Shaping a nanobody to the loops of a thiol peroxidase

A protein surface made mostly of loops poses a mixed chemical problem. Exposed backbone groups, charged side chains and greasy patches lie side by side, and a binder must repay the cost of stripping water from each polar group it covers. The target here, a thiol peroxidase from the Terrabacteria group, offers such a site, and the binder is a nanobody. Every structure and every statement about binding below comes from computational prediction, not measurement.

The target sequence: MSERTVAFRDTQLRVLGDALQPGDKAPEVELATGFLTKSKLLADTAGKIRLVSVVPSIDTSVCDAQTRRMNQEAANLGERVVVVTVSVDLPMAQKRWCGAAGVEHVLMLSDYLNLDFGKAYGTAVPDLGAEQRSIFVIDADDVIRYVEYVPGIGQHPNYDAALAAVRALL

The starting nanobody: QVQLVESGGGLVQAGGSLRLSCVVSGSIFGVNSMGWYRQAPGKQRELVAAIHKNGRTYYVDSVKGRFTISKDNAKKTVYLQMNSLKPEDTADYFCNLIRLDDDEYIVWGQGTQVTVSS

This is the structural model for those sequences.
């Protein structure tokens, strides 16, 4: 299969694994919510539409903006939708960021231990030890209905397309 | 303003070991990751090993079990311990540093030559 890459400035960085497609069964992964606590992406959100926002690091301006935008949208999407942010930041760093930013409507999940999400969802970037910016919409039957692998680390995702995909399921 | 200086390269016989060092001149605050790359004559530069700020590491398959990347934040230094060296490991080895913050950038060292003789 072709080598997948993501742009970082003038450099193309390799992205591991195969890209997921709409229609694929979403992989189950276990992600950290604290040092000793974990959450299953699918089982612990069963029956919900999942808008999954993946960022390389919450400490960057684009990641900060993406997460804040998702938090605003989460407040307006209703109870049938859960909005999730995945990053490799430690769970305590995610909690501290949320507290400082006033972010309350997004479920923060950490892939810091083993990059299990990155391996399963085809977002792992070895050069960074982090995930490619991406968005997944997973319906209540655990089927992927929308996916975007953002082609540049510093580029914003297509928020309108992702939200349209969520609304089409409501 | 951040500079990387590699050292530790040289000539070594197959089966031998070398330890590469990469010293960061300047602040390492906010660094996302550091890595070791290599480029053999006529080939493209390839990632060999990387280490994330959280300590997690990655290795390409050809060096797994033989090479170890590590860091010492107090010395602002990243190491590549290379054991069981093969002639195929002969290359220029480059260290890099990646920041993802508002000033996204990659800094490269000038490289250190490793030659593995049979």
């Amino acid at each position: 299969m072709s080598e997948r890459t993501v742009a970082f400035r003038d450099t193309q960085l390799r992205v591991l694994g195969d890209a997921l497609q709409p229609g694929d069964k979403a992989p189950e992964v276990e992600l950290a919510t604290g040092f000793l606590t974990k959450s299953k992406l699918l089982a612990d959100t069963a029956g919900k539409i999942r808008l999954v926002s993946v960022v390389p690091s919450i400490d960057t301006s684009v990641c900060d903006a993406q997460t804040r935008r998702m938090n605003q949208e989460a407040a307006n999407l209703g109870e049938r939708v859960v909005v999730v942010t995945v990053s490799v930041d430690l769970p305590m760093a995610q909690k501290r960021w949320c507290g400082a930013a006033g972010v309350e409507h997004v479920l923060m999940l950490s892939d810091y231990l083993n990059l299990d999400f990155g391996k399963a969802y085809g977002t792992a970037v070895p050069d960074l030890g982090a995930e490619q910016r991406s968005i997944f919409v997973i319906d209540a039957d655990d089927v992927i209905r929308y996916v975007e692998y953002v082609p540049g680390i510093g580029q914003h995702p297509n928020y309108d397309a992702a939200l349209a995909a969520v609304r089409a399921l409501l | 303003q951040v500079q990387l200086v590699e050292s530790g390269g040289g000539l070594v016989q197959a089966g031998g070991s070398l330890r590469l060092s990469c010293v960061v001149s300047g602040s390492i605050f906010g660094v996302n990751s550091m890595g070791w790359y290599r480029q053999a004559p006529g080939k493209q530069r390839e990632l060999v090993a990387a280490i994330h700020k959280n300590g997690r590491t990655y290795y390409v398959d050809s060096v797994k079990g033989r090479f170890t990347i590590s860091k010492d934040n107090a010395k602002k230094t990243v190491y590549l311990q290379m054991n069981s060296l093969k002639p195929e490991d002969t290359a220029d080895y480059f260290c890099n540093l990646i920041r993802l913050d508002d000033d996204e950038y990659i800094v490269w060292g000038q490289g250190t030559q490793v030659t593995v003789s049979s």

Residues are numbered sequentially along each chain, not by an antibody scheme. Each step makes one or more swaps in the nanobody and compares the result with the parent sequence, the best design up to that point.

What happens with proline in place of both Ile98 and Asp102 in CDR3? Predicted affinity falls sharply. In the parent, Ile98 rests against the target's Phe8, Asp127 and Leu128, while Asp102 hydrogen-bonds to the backbone of the target's Ser61. The variant cannot be placed reliably on the target. Proline restricts the backbone and may distort the loop, though either swap could be responsible.

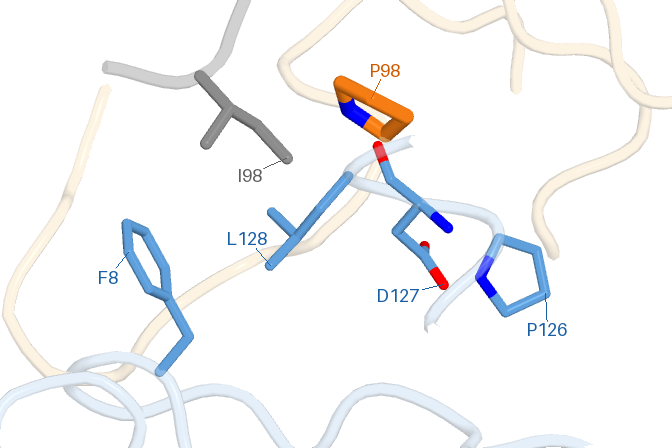
Proline in place of Ile98, overlaid on the parent's pose near the target's Phe8, Asp127 and Leu128, with the old side chain gray, the new one orange and target residues blue. Throughout, dashed lines are the polar contacts of just the one model drawn; the text goes by what most predictions agree on, which may be fewer bonds.

What about lysine in place of Ile98, on its own? This ranks far worse, and no dependable complex emerges. Although the target's Asp127 could in principle pair with lysine, its Phe8 and Leu128 make the surroundings greasy. Losing a branched hydrocarbon and burying a charge there is probably costly.

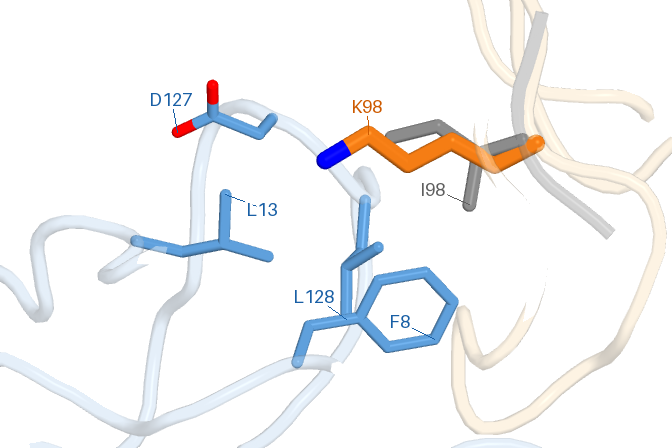
Lysine in place of Ile98, overlaid on the parent's pose by the target's Phe8, Asp127 and Leu128.

How does the design respond to serine in place of Arg56, glutamate in place of Asp102, arginine in place of Glu104 and phenylalanine in place of Ile106? The result is a large predicted loss. In the parent, Arg56 of CDR2 bonds to the target's backbone at Tyr112 and Gly129, which serine is probably too short to reach. Glu104 and Ile106 both lie against the target's Phe8, and the new arginine brings a positive charge near the target's Arg9. With the pose uncertain, no single swap can be blamed.

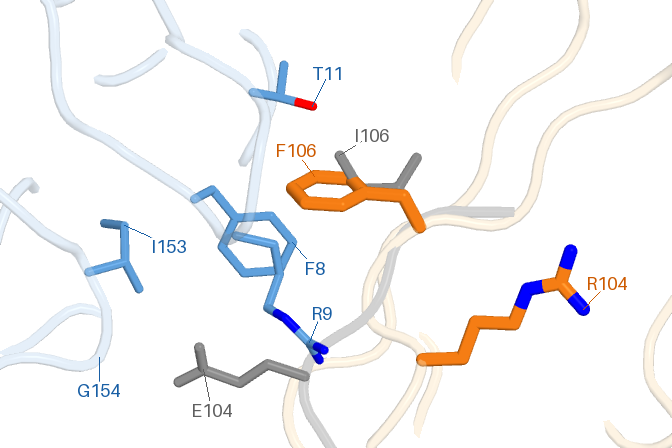
Phenylalanine in place of Ile106 and arginine in place of Glu104, overlaid on the parent's pose near the target's Phe8, Arg9 and Thr11.

What follows from valine in place of Asn32 and phenylalanine in place of Tyr105? The pair is expected to reduce affinity greatly, and its binding mode is unresolved. Asn32 in CDR1 hydrogen-bonds to the backbone of the target's Leu128, which a valine side chain cannot do. Tyr105 only grazes the target's Phe8 and Arg9, so the lost bond is the likelier cause, though this step does not isolate it.

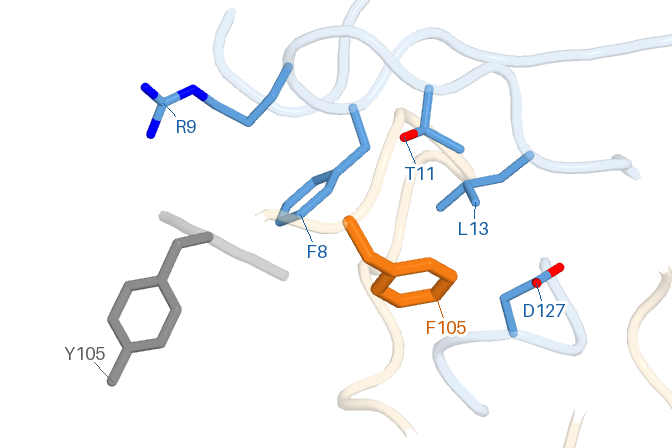
Phenylalanine in place of Tyr105, overlaid on the parent's pose beside the target's Phe8 and Arg9.

What does tyrosine in place of His52 do in CDR2? Predicted affinity rises. Histidine lies against the target's Gly129, whereas tyrosine spreads over Pro126, Leu128 and Gly129 and hydrogen-bonds to the Pro126 backbone. The larger ring with its polar tip seems to suit a loop offering both surface and exposed backbone, even though the binder's Ser33 stops leaning on Leu128. This design becomes the parent sequence.

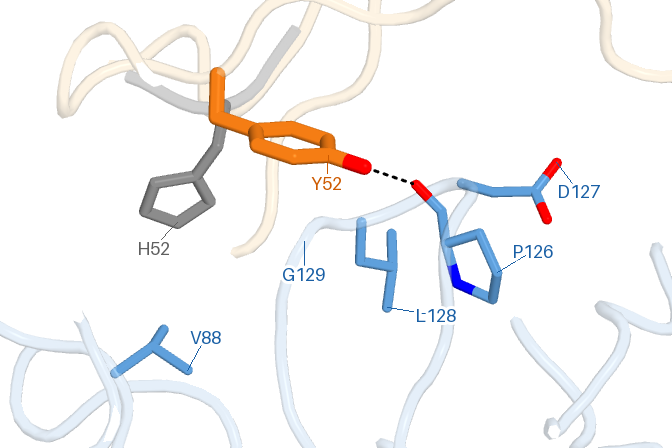
Tyrosine in place of His52, with the target's Pro126, Leu128 and Gly129.

And arginine in place of Asn32, with alanine in place of Ser33? Predicted affinity is essentially unchanged. Arginine keeps the bond to the target's Leu128 backbone, rests against that residue and also bonds to the Gly129 backbone. Alanine gives up the serine's bond to the target's Asp127 backbone. CDR3 picks up contacts too, including Leu100 against the target's Pro56. Gains and losses may cancel, and the parent is retained.

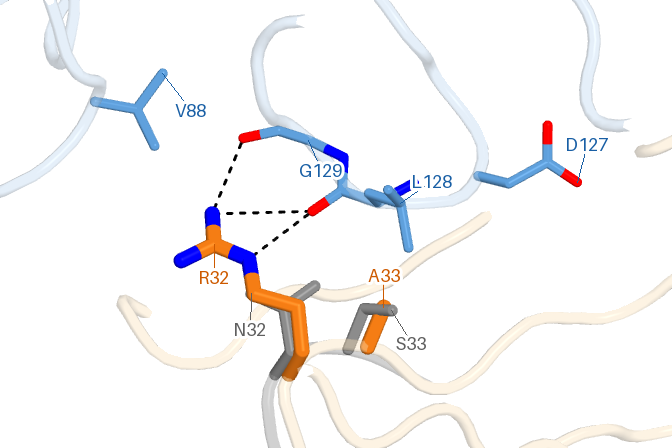
Arginine in place of Asn32 and alanine in place of Ser33, by the target's Asp127, Leu128 and Gly129.

What is the effect of asparagine in place of Ser33 and valine in place of Tyr52? It is predicted to be strongly negative, with no trustworthy pose. Valine has neither the reach nor the hydroxyl that tyrosine uses on the target's Pro126 to Gly129 stretch. Asparagine may also be too bulky where serine meets the backbone of the target's Asp127. Either change could account for the result.

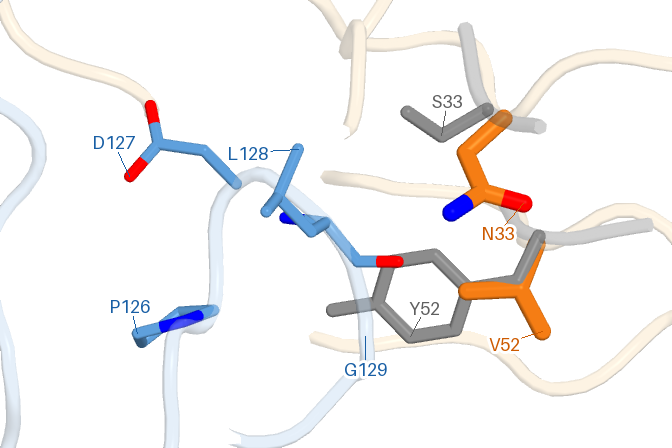
Valine in place of Tyr52 and asparagine in place of Ser33, overlaid on the parent's pose along the target's Pro126 to Gly129.

How do leucine in place of Ala50 and isoleucine in place of Leu100 fare? Together they rank far worse, and the model finds no convincing fit. Ala50 in CDR2 just brushes the target's Pro126, so a larger group may crowd that spot. Leu100 in CDR3 sits against the target's Phe8 and Leu128, and isoleucine, though equally greasy, branches closer to the backbone. The two effects cannot be separated.

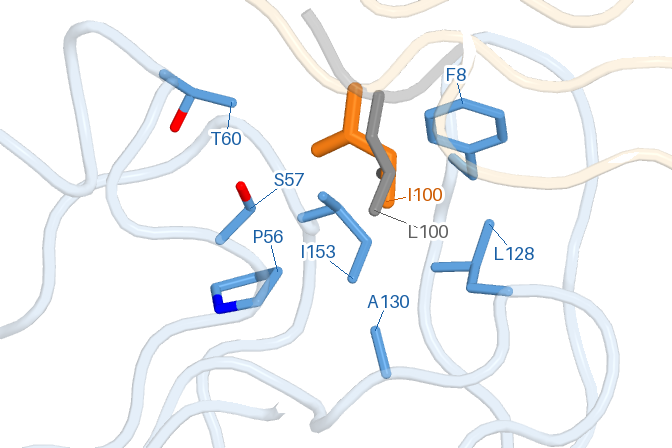
Isoleucine in place of Leu100, among the target's Phe8, Pro56, Ser57 and Leu128.

What of phenylalanine in place of Ala50, alone? Predicted affinity drops steeply, and the pose is again unreliable. Alanine's light touch on the target's Pro126 apparently does not signal a cavity waiting to be filled. Crowding would explain both this result and the leucine variant.

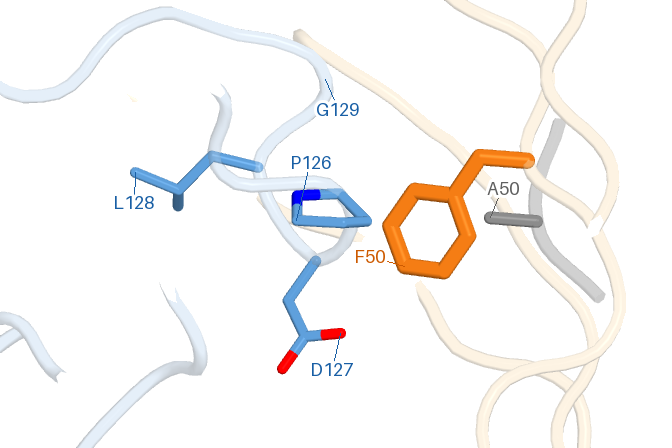
Phenylalanine in place of Ala50, near the target's Pro126 and Asp127.

What comes of asparagine in place of Arg56, methionine in place of Tyr58, lysine in place of Ile98 and isoleucine in place of Leu100? A large predicted loss follows, without a credible complex. In this parent, Arg56 only skims the target's Tyr112 and Leu113, while Tyr58 lies on its Pro126. Lysine at position 98 was very damaging by itself and may be enough here, so little can be learned about the other swaps.

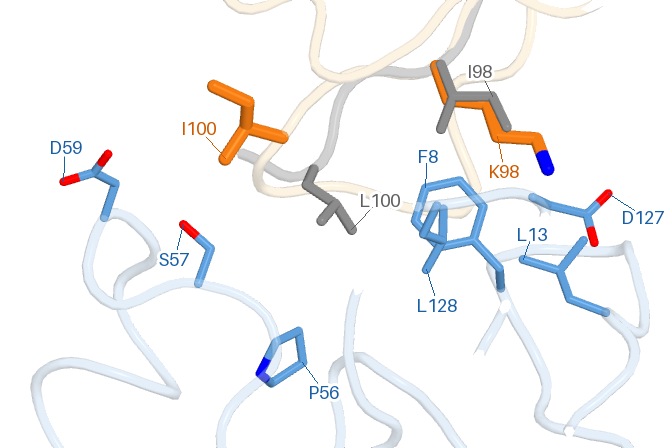
Isoleucine in place of Leu100 and lysine in place of Ile98, overlaid on the parent's pose near the target's Phe8, Asp127 and Leu128.

How does CDR3 take leucine in place of Glu104 and alanine in place of Tyr105? The pair is expected to enhance affinity. Glutamate lies against the target's Phe8 and Arg9, and leucine keeps that packing while reaching Ile153, although the backbone bond to Arg9 drops out of this model. A hydrocarbon plausibly suits these greasy neighbors better than a carboxylate. Ala105, like the tyrosine, hardly meets the target, and Leu100 shifts from the target's Phe8 and Leu128 to its Pro56. Neither swap is tested alone, and both join the parent sequence.

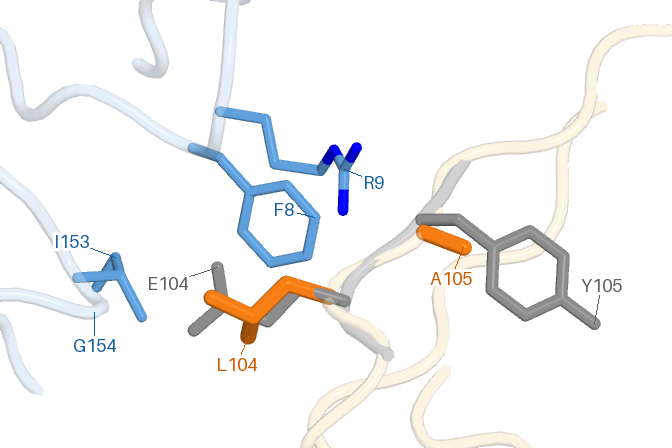
Leucine in place of Glu104 and alanine in place of Tyr105, with the target's Phe8, Arg9 and Ile153.

What happens with asparagine in place of Gly30, glutamine in place of both Asn32 and Asn54, and leucine in place of Thr57? The predicted effect is positive. Asn54 in CDR2 scarcely reaches the target, but the longer glutamine settles against its Val88, Leu90 and Tyr112. Gln32 preserves the bond to the target's Leu128 backbone, Asn30 grazes the target's Asp59, and position 57 still has no lasting contact. The binder's Leu47 and Tyr52 lose some packing, on Asp127 and Pro126 respectively. The new surface under Gln54 is a plausible but unproven explanation, and all four swaps are carried forward.

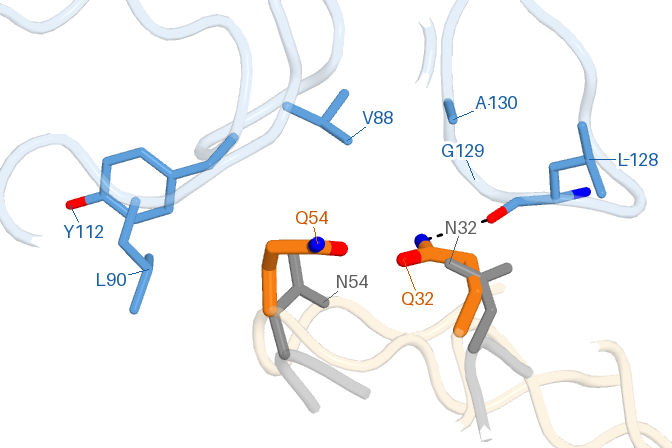
Glutamine in place of Asn54 and Asn32, with the target's Val88, Leu90, Tyr112 and Leu128.

What difference does glutamate in place of Asp101 make in CDR3? The design ranks worse. Aspartate only brushes the target's Thr60, while glutamate also comes near its Asp59. Bringing like charges together may outweigh the contact that the binder's Leu100 regains with the target's Leu128.

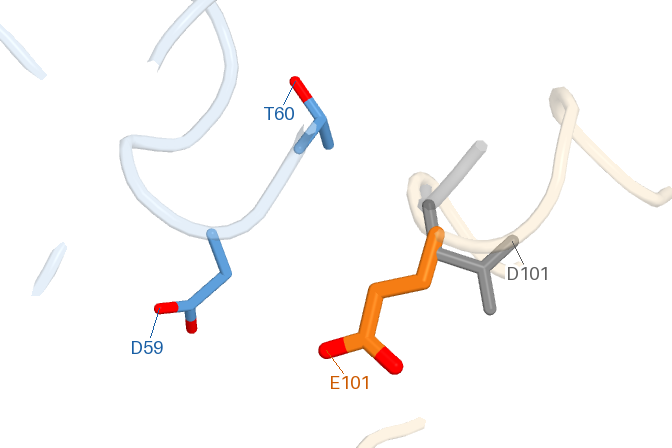
Glutamate in place of Asp101, beside the target's Asp59 and Thr60.

And glutamine in place of Leu100? Predicted affinity falls a long way. Leucine in this parent rests on the target's Pro56 and Ser57, whereas glutamine hydrogen-bonds to Ser57 and Asp59, and further bonds appear elsewhere. However, the binder's Ile98 comes away from the target's Phe8 and Asp127, and Ser33 loses its bond to the Asp127 backbone. The new hydrogen bonds seem a poor trade for disturbed packing at the center.

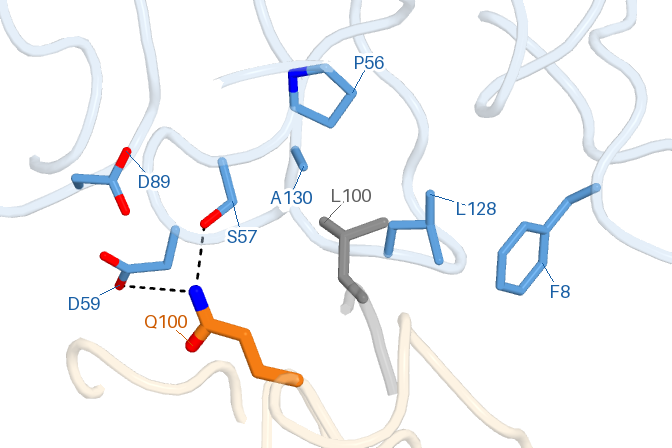
Glutamine in place of Leu100, with the target's Pro56, Ser57 and Asp59.

What results from tyrosine in place of Ile98, lysine in place of Leu100, histidine in place of Asp102 and glutamate in place of Asp103? This set is expected to reduce affinity severely, and its placement is uncertain. It puts a bulky ring and a charge where aliphatic side chains meet the target. It also removes the aspartate at 102, which now both bonds to and rests on the target's Ser61. Any of these could contribute.

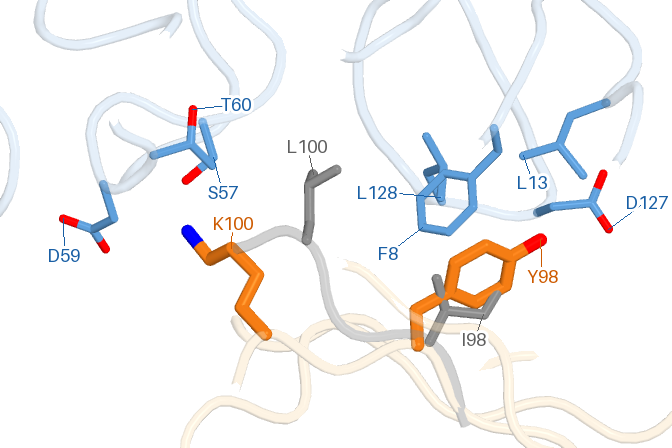
Lysine in place of Leu100 and tyrosine in place of Ile98, overlaid on the parent's pose near the target's Phe8, Ser57 and Leu128.

How does glutamine in place of Asp103 compare? It ranks about level with the parent, which is kept. Asp103 bonds to the target's Arg9 through its own backbone, and glutamine leaves only a faint contact there. Neither that bond nor the negative charge appears essential.

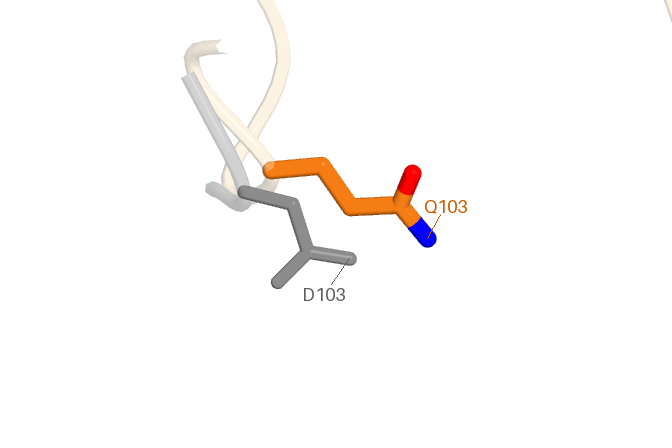
Glutamine in place of Asp103, with no target residue close enough to be drawn.

What about glycine in place of Leu100 and serine in place of Asp103? The predicted loss is large, and no firm pose is found. Glycine removes the side chain that covers the target's Pro56 and Ser57 and may loosen CDR3. Since position 103 tolerated glutamine, glycine is the stronger suspect, though serine is not tested alone.

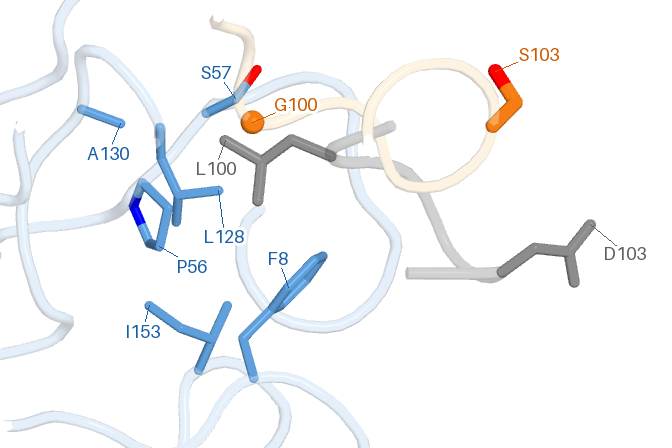
Glycine in place of Leu100 and serine in place of Asp103, near the target's Pro56 and Ser57.

The best design overall carries Asn30, Gln32, Tyr52, Gln54, Leu57, Leu104 and Ala105. It ranks far better than the start, and its interface is predicted with confidence.

Its sequence: QVQLVESGGGLVQAGGSLRLSCVVSGSIFNVQSMGWYRQAPGKQRELVAAIYKQGRLYYVDSVKGRFTISKDNAKKTVYLQMNSLKPEDTADYFCNLIRLDDDLAIVWGQGTQVTVSS

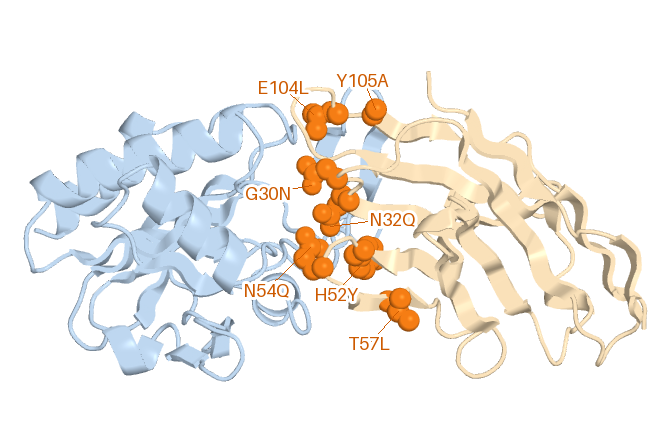
The whole final complex, with the target pale blue, the binder pale orange and side chains that differ from the start as orange spheres.

For this target, the predictions favor aliphatic side chains in CDR3: Ile98, Leu104 and Ile106 around the target's Phe8, and Leu100 on its Pro56 and Ser57. The target's Pro126 to Gly129 loop calls for hydrogen-bonding partners, supplied by the binder's Gln32, Ser33, Tyr37, Tyr52 and Arg56, with the tyrosine at 52 the one gain traced to a single swap. Around these, the modelled binder sets Gln54 on the target's Val88, Leu90 and Tyr112, pairs Lys53 with its Asp59 in a salt bridge, and bonds Asp102 to its Ser61.

Position 103 appears to have some latitude. The predictions argue against charge at 98, a polar replacement at 100, bulk at 50 and a longer acid at 101, and against adding hydrogen bonds at the expense of the packing around the target's Phe8.